A glutamate on one helix of the target, a bacterial two-component system response regulator, sits amid the binding site, where both contacting helices of a 72-residue minibinder meet it. Around it lie more glutamates, several hydrophobic side chains and a loop with accessible backbone.

Target sequence: MKKILVADDEANIRLLLEEVLGEEGYQVTTVATGREALRRILKEQFDLLIFDIKMPEMNGLEVVEKIRELKKTTPVIICSAYKHLQDDYVVGTSDIAAYITKPVNLAELREKVKTVLDGGNPA

Starting binder: QEEEEEEENALFIRLLGRAIRELRRFIRRRPSGPEARRKYRELVRAAREVLSPSYFRDFARLLRRVKDRYLQ

The two are predicted to dock like this:
Amino acid sequence: MKKILVADDEANIRLLLEEVLGEEGYQVTTVATGREALRRILKEQFDLLIFDIKMPEMNGLEVVEKIRELKKTTPVIICSAYKHLQDDYVVGTSDIAAYITKPVNLAELREKVKTVLDGGNPA
Amino acid sequence: QEEEEEEENALFIRLLGRAIRELRRFIRRRPSGPEARRKYRELVRAAREVLSPSYFRDFARLLRRVKDRYLQ
């Protein structure tokens, strides 16, 4: 069973993603802040991380930077309201497996999550 | 047309997230089976008046998953 960590400061989004991804057969853990996400990543193993960028205490890109510094290679999907995220040069070089623009399209979410998890994380 | 789909999806996501949260909050009170089914029907009925048929179908299915998990 694949384990997914979702970090998003909106409670309704956390609950929605938990239900949708749970329907697909994944084990989903949700957290509300980037700092809590980092804490969980250091204590548990996840097969995929899904981060909002805008979160209190530590934004999602900061979490990615920190876990990569610690040699964690877990794939990351960024889920953000920024509509041109994939075209952003700086974000495109941040070692991100996929991008999803909010409000989330559930078909896109399912497809991208499956693609990333099926491609596997060789590390 | 793309803007219209984006607006419909945004409404769908907002309503579904609120409904899941509300149903989960209700379930934490340990309602009876009939009470849980009634709450589910209330949430679904409200969404039917607002969502297009395809979005409504997804809404009802995902919300039913929450109810069925509780009842089983």
């Amino acid at each position: 069973m694949k384990k997914i960590l979702v970090a998003d400061d909106e409670a309704n989004i956390r609950l929605l993603l938990e239900e949708v991804l749970g329907e697909e057969g994944y084990q989903v853990t949700t957290v509300a802040t980037g700092r809590e996400a980092l804490r969980r990543i250091l204590k548990e193993q996840f097969d995929l991380l899904i981060f909002d960028i805008k979160m209190p205490e530590m934004n999602g890109l900061e979490v990615v930077e920190k876990i990569r510094e610690l040699k964690k290679t877990t794939p990351v999907i960024i889920c953000s309201a920024y509509k041109h995220l994939q075209d952003d040069y700086v974000v495109g070089t941040s070692d991100i497996a996929a991008y999803i623009t909010k409000p989330v399209n559930l078909a896109e979410l399912r497809e991208k999550v499956k693609t990333v998890l099926d491609g596997g994380n060789p590390a | 047309q793309e803007e219209e789909e984006e607006e419909e999806n945004a409404l769908f996501i907002r309503l579904l997230g609120r409904a899941i949260r509300e149903l989960r909050r209700f379930i934490r009170r340990r309602p009876s089976g009939p009470e849980a089914r009634r709450k589910y029907r209330e949430l679904v009925r409200a969404a039917r008046e607002v969502l297009s048929p395809s979005y409504f179908r997804d809404f009802a299915r995902l919300l039913r998953r929450v109810k069925d998990r509780y009842l089983q």

Every structure and effect on binding described here is computed, not measured.

That glutamate is the target's E19. At the start, binder helix 1 runs from the target's P103 and V104 loop across its L16 and L15 to E18 and E19, while binder helix 3 faces target E19, V20 and E23. All swaps are in the binder.

## Trial 1: R14Q and Y55D

Together, R14Q and Y55D are predicted to weaken binding greatly. Neither R14 in helix 1 nor Y55 in helix 3 has a steady target partner, so contacts do not explain why the variant has no reliable placement. The starting design remains the running best.

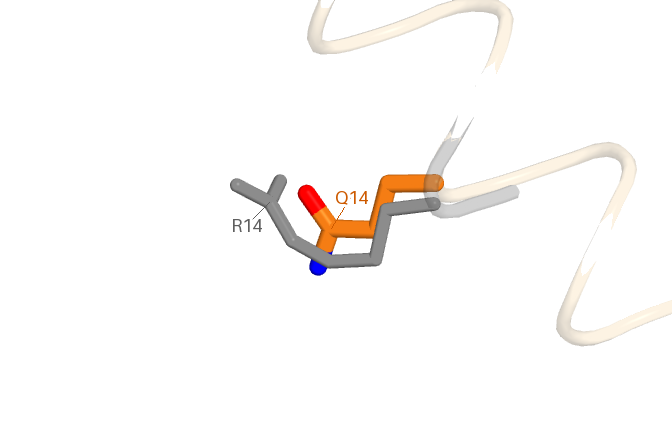
R14Q, with no target residue near enough to draw; close-ups show old side chains in gray, new ones in orange and target residues in blue. Each close-up shows one of several predicted models, with close polar atoms joined by dashes; a bond that most other predictions lack is treated as absent in the text.

## Trial 2: R18S and R61Y

With R18S and R61Y, the design scores far below the running best. Binder R18 only grazes target N12, while R61 in helix 3 forms a salt bridge with target E23, despite the target's positive R110 nearby. The variant's position is uncertain. Tyrosine cannot replace the charge pairing, a plausible cost, but neither swap is tested alone.

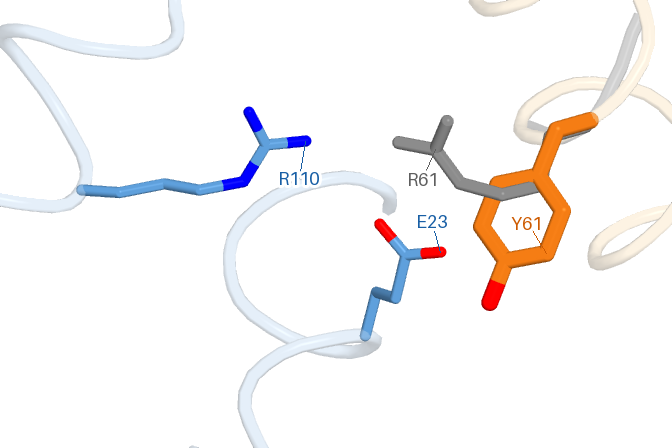
R61Y laid onto the earlier design's pose, beside target E23 and R110.

## Trial 3: I13N and R18Q

Predicted binding is much stronger with I13N and R18Q. In helix 1, binder I13 rests against target L16, V104 and L106. Asparagine keeps the first two, trades L106 for P103 and hydrogen bonds to the V104 backbone. Binder Q18, like the arginine, hardly reaches target N12.

A small amide can satisfy loop backbone groups as a hydrocarbon cannot, making N13 the likelier contributor, though the swaps are not separated. The gain comes despite binder R24 losing its bridge to target E19 and binder R65 its hydrogen bond to target G22. Both swaps carry forward.

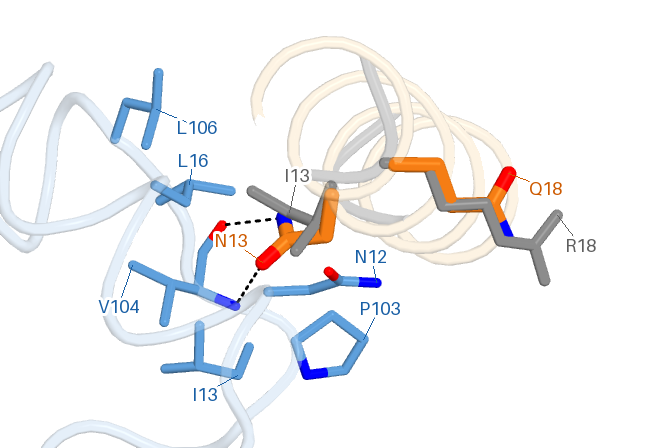
I13N and R18Q with target N12, I13, L16, P103, V104 and L106.

## Trial 4: N9Q

The N9Q variant is expected to be a weaker binder than the running best. Binder N9, a turn from N13, hydrogen bonds to the backbone of target P103 and V104. The longer glutamine lies against target P103, V104 and N105 but keeps only the V104 bond, and binder N13 loses its packing on the loop. These losses may outweigh new salt bridges from binder E6 and R24 to target K83 and E19, respectively. The variant is set aside.

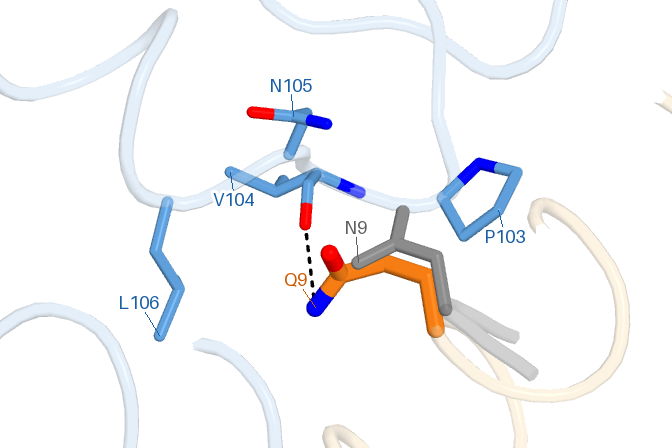
N9Q beside target P103, V104, N105 and L106.

## Trial 5: I20M and R65N

The pair I20M and R65N ranks far lower than the running best. In helix 1, methionine touches target L15 and E19 just as isoleucine does. In helix 3, asparagine replaces R65's salt bridge to target E19 with a hydrogen bond to target E23. Packing also disappears between binder N13 and target L16, and between binder L62 and target E23. A short, neutral side chain probably suits this acidic patch less well, although methionine may share the blame.

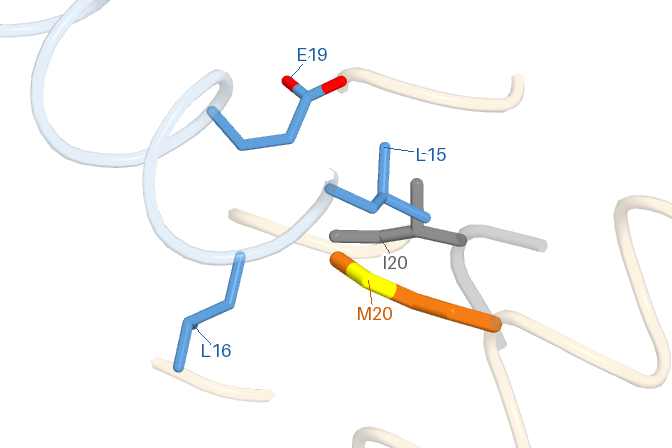
I20M with target L15, L16 and E19.

## Trial 6: R65E

On its own, R65E is predicted to weaken binding sharply. Binder R65 pairs with target E19 and leans on target E23, so the swap would put a negative charge beside two others. No dependable complex emerges, and repulsion in place of attraction is the natural inference. R65 stays.

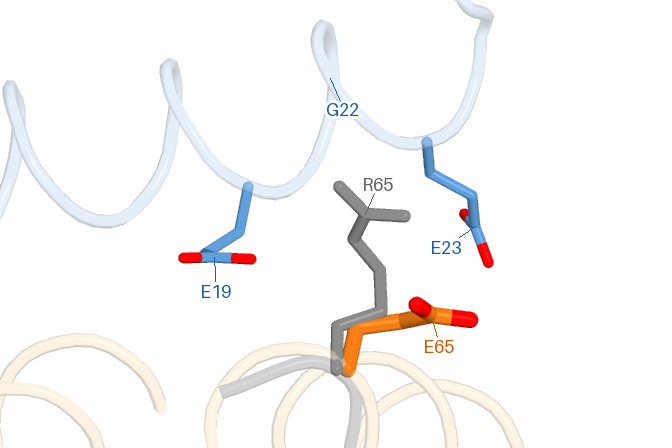
R65E overlaid on the earlier design's pose, with target E19, G22 and E23.

## Trial 7: N9E and Q18H

Combining N9E with Q18H makes predicted binding far weaker. Binder N9 bonds to the target loop's backbone, whereas Q18 merely brushes target N12. The new contacts cannot be trusted, but glutamate lacks the amide's ability to donate a hydrogen bond to a backbone carbonyl. That may be the cost, with histidine's share unknown. Neither swap is kept.

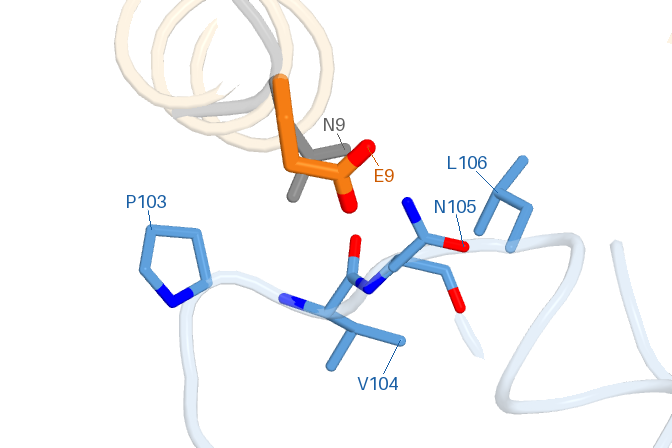
N9E laid onto the earlier design's pose, near target P103, V104, N105 and L106.

## Trial 8: N13Y and G17N

The variant carrying N13Y and G17N scores far below the running best. Binder N13 fits between target L16 and the loop, and G17, one turn along, just reaches target N12. Both swaps add bulk to the contacting face of helix 1, and tyrosine removes the amide that bonds to target V104. Crowding is plausible, though there is no settled arrangement to inspect.

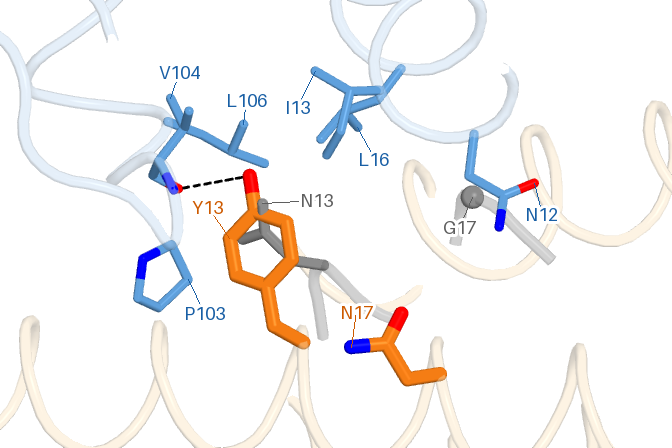
N13Y and G17N with target N12, I13, L16, P103, V104 and L106.

## Trial 9: G17N and R24A

G17N with R24A is expected to give a much weaker binder. Binder R24 lies against target L15 and bridges to target E18, and alanine has neither its reach nor its charge. The variant cannot be placed with confidence. G17N now appears in two poorly ranked pairs, which casts suspicion on it without isolating it.

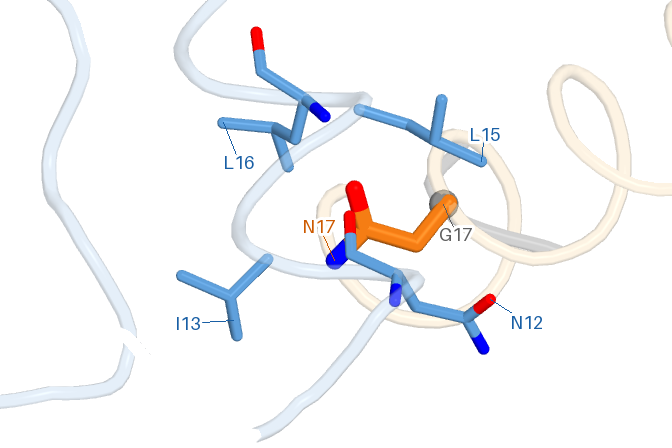
G17N overlaid on the earlier design's pose, with target N12, I13, L15 and L16.

## Trial 10: R21H and L62S

After R21H and L62S, the design ranks far lower than the running best. Binder R21 contacts target L15, and L62 in helix 3 covers target V20 and E23. Small, polar serine would give up that hydrophobic cover, but with two swaps and no clear docking position, this explanation stays tentative.

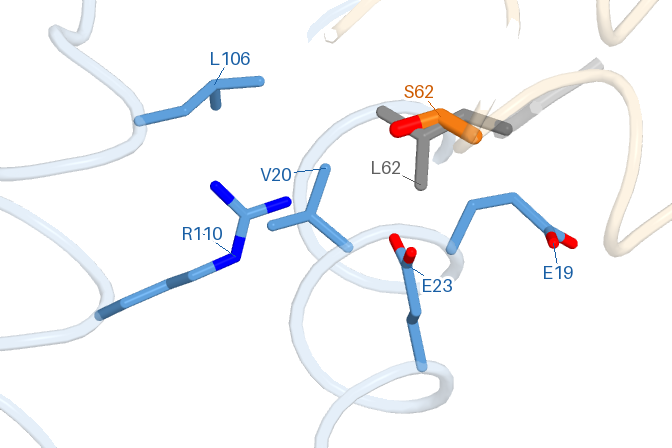
L62S with target E19, V20, E23, L106 and R110.

## Trial 11: V66I

V66I leaves predicted binding about the same. Either side chain at this helix 3 position rests on target E19, so the extra carbon finds no new partner. Salt bridges appear from binder E6 to target K83 and from binder R24 to target E19, without evident benefit. The running best keeps valine.

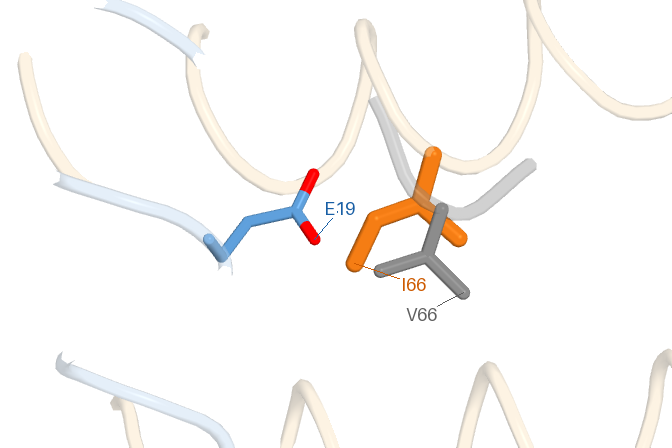
V66I beside target E19.

## Trial 12: N9Q and A19G

N9Q combined with A19G is predicted to strengthen binding. Where binder N9 bonds to the backbone of target P103 and V104, Q9 bonds to the P103 backbone and to N105, and nestles against all three. The binder's E6 and R24 bridges from trial 4 return, but this time its N13 keeps its loop packing.

Since N9Q alone ranks lower in the same background, A19G makes the difference here. Neither alanine nor glycine at that position steadily touches the target, so the effect is presumably indirect, perhaps a small adjustment of helix 1. Both swaps join the running best.

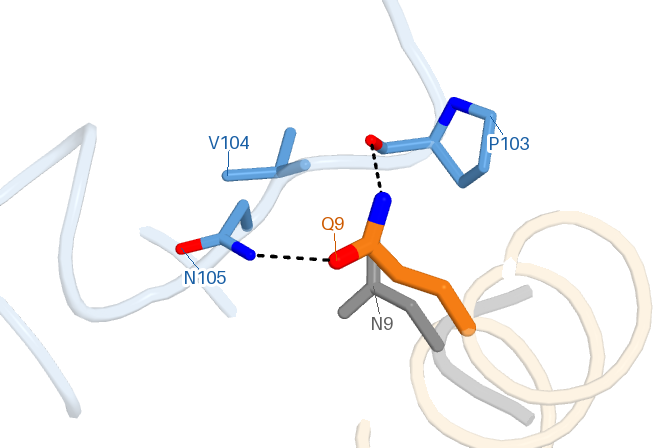
N9Q with target P103, V104 and N105.

## Trial 13: Q9T and N13I

Predicted binding is far weaker with Q9T and N13I. Threonine touches only target P103 and makes neither of glutamine's hydrogen bonds. Isoleucine contacts target N12, I13, L16 and P103 but gives up the bond to the V104 backbone. Contacts shift along helix 1, with binder A10, I20 and R24 each losing some packing while others gain partners. The new contacts apparently cannot make up for the loop hydrogen bonds, and the pair is dropped.

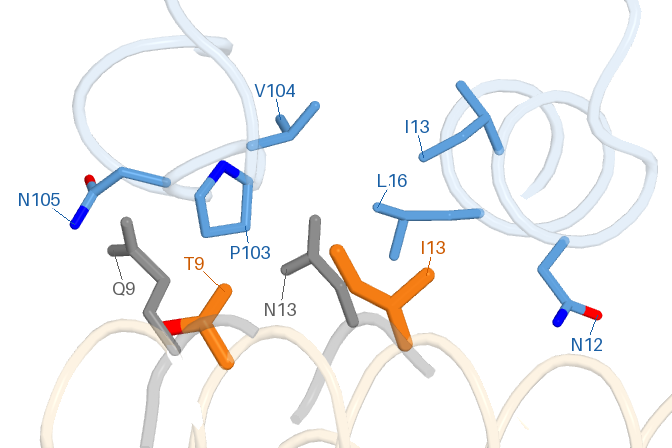
N13I and Q9T with target N12, I13, L16, P103, V104 and N105.

## Trial 14: R21G

The R21G variant scores above the running best. Binder R21 presses against target L15, which glycine scarcely reaches, and on helix 3 binder L62 gains a contact with target E19. Removing the side chain may let the binder settle more comfortably on the target helix. R21G carries forward.

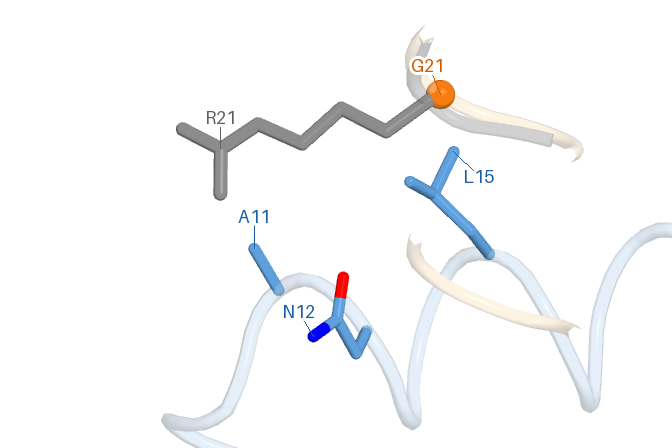
R21G beside target A11, N12 and L15.

## Trial 15: G21V

G21V is predicted to weaken binding by a wide margin. Valine restores the packing against target L15 that glycine largely lacks, so contacts alone do not explain the drop. Both arginine and valine rank below glycine, suggesting that room is tight, especially for a side chain that branches close to the backbone. G21 stays.

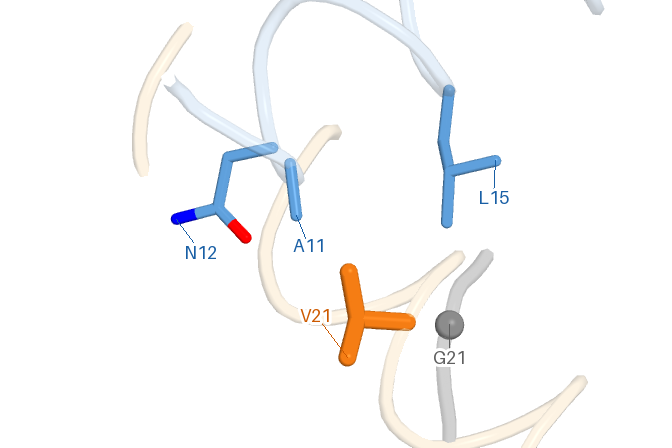
G21V beside target A11, N12 and L15.

## Trial 16: L62H and R69Y

With L62H and R69Y in helix 3, the design is expected to be a weaker binder. Histidine keeps leucine's contacts with target E19, V20 and E23 and adds a hydrogen bond to E19. Tyrosine loses R69's salt bridge to that glutamate and finds no steady partner, while binder R24 and V66 also lose their hold on it. One hydrogen bond probably cannot repay these losses, though the swaps are not separated. Neither is kept.

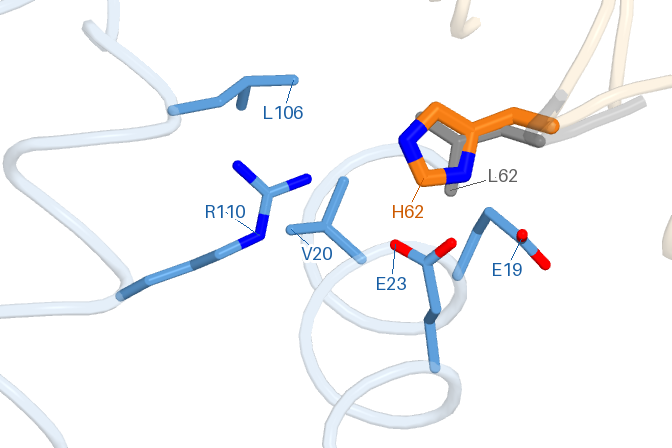
L62H with target E19, V20, E23, L106 and R110.

## What the predictions favor

The overall best is the design from trial 14, which carries N9Q, I13N, R18Q, A19G and R21G. It ranks far above the start, and its interface is predicted with confidence.

Final binder: QEEEEEEEQALFNRLLGQGIGELRRFIRRRPSGPEARRKYRELVRAAREVLSPSYFRDFARLLRRVKDRYLQ

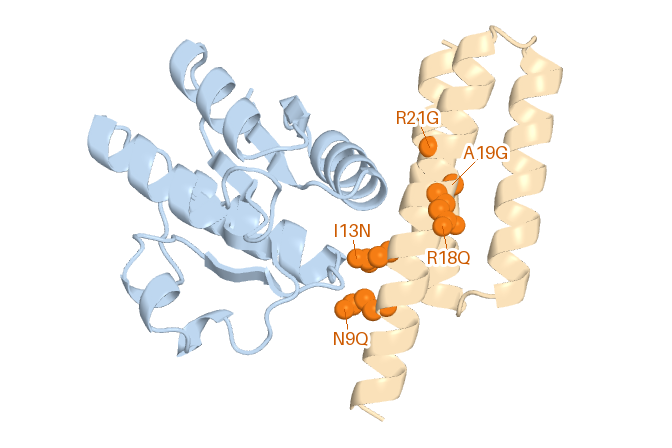
The whole final complex, with the target in pale blue, the binder in pale orange and side chains that differ from the start as orange spheres.

At the target's P103 to N105 loop, the predictions favor hydrogen-bonding amides: asparagine at binder position 13, and asparagine or glutamine at 9, with glutamine preferred only alongside G19. Binder A10, F12, L16 and I20 supply hydrophobic packing against target P103, L106, L16 and L15, respectively, and binder L62 covers target V20. Facing the target's acidic E18, E19 and E23, the favored design keeps long, positive arginines at 24, 61, 65 and 69, with the most direct evidence for R65.

The predictions prefer glycine at binder position 21, and disfavor valine there and a negative charge at 65. Less certainly, because the evidence comes from paired swaps, they argue against losing the amides at 9 and 13, adding bulk at 17, making 62 small and polar, or removing the arginines that meet the target's glutamates.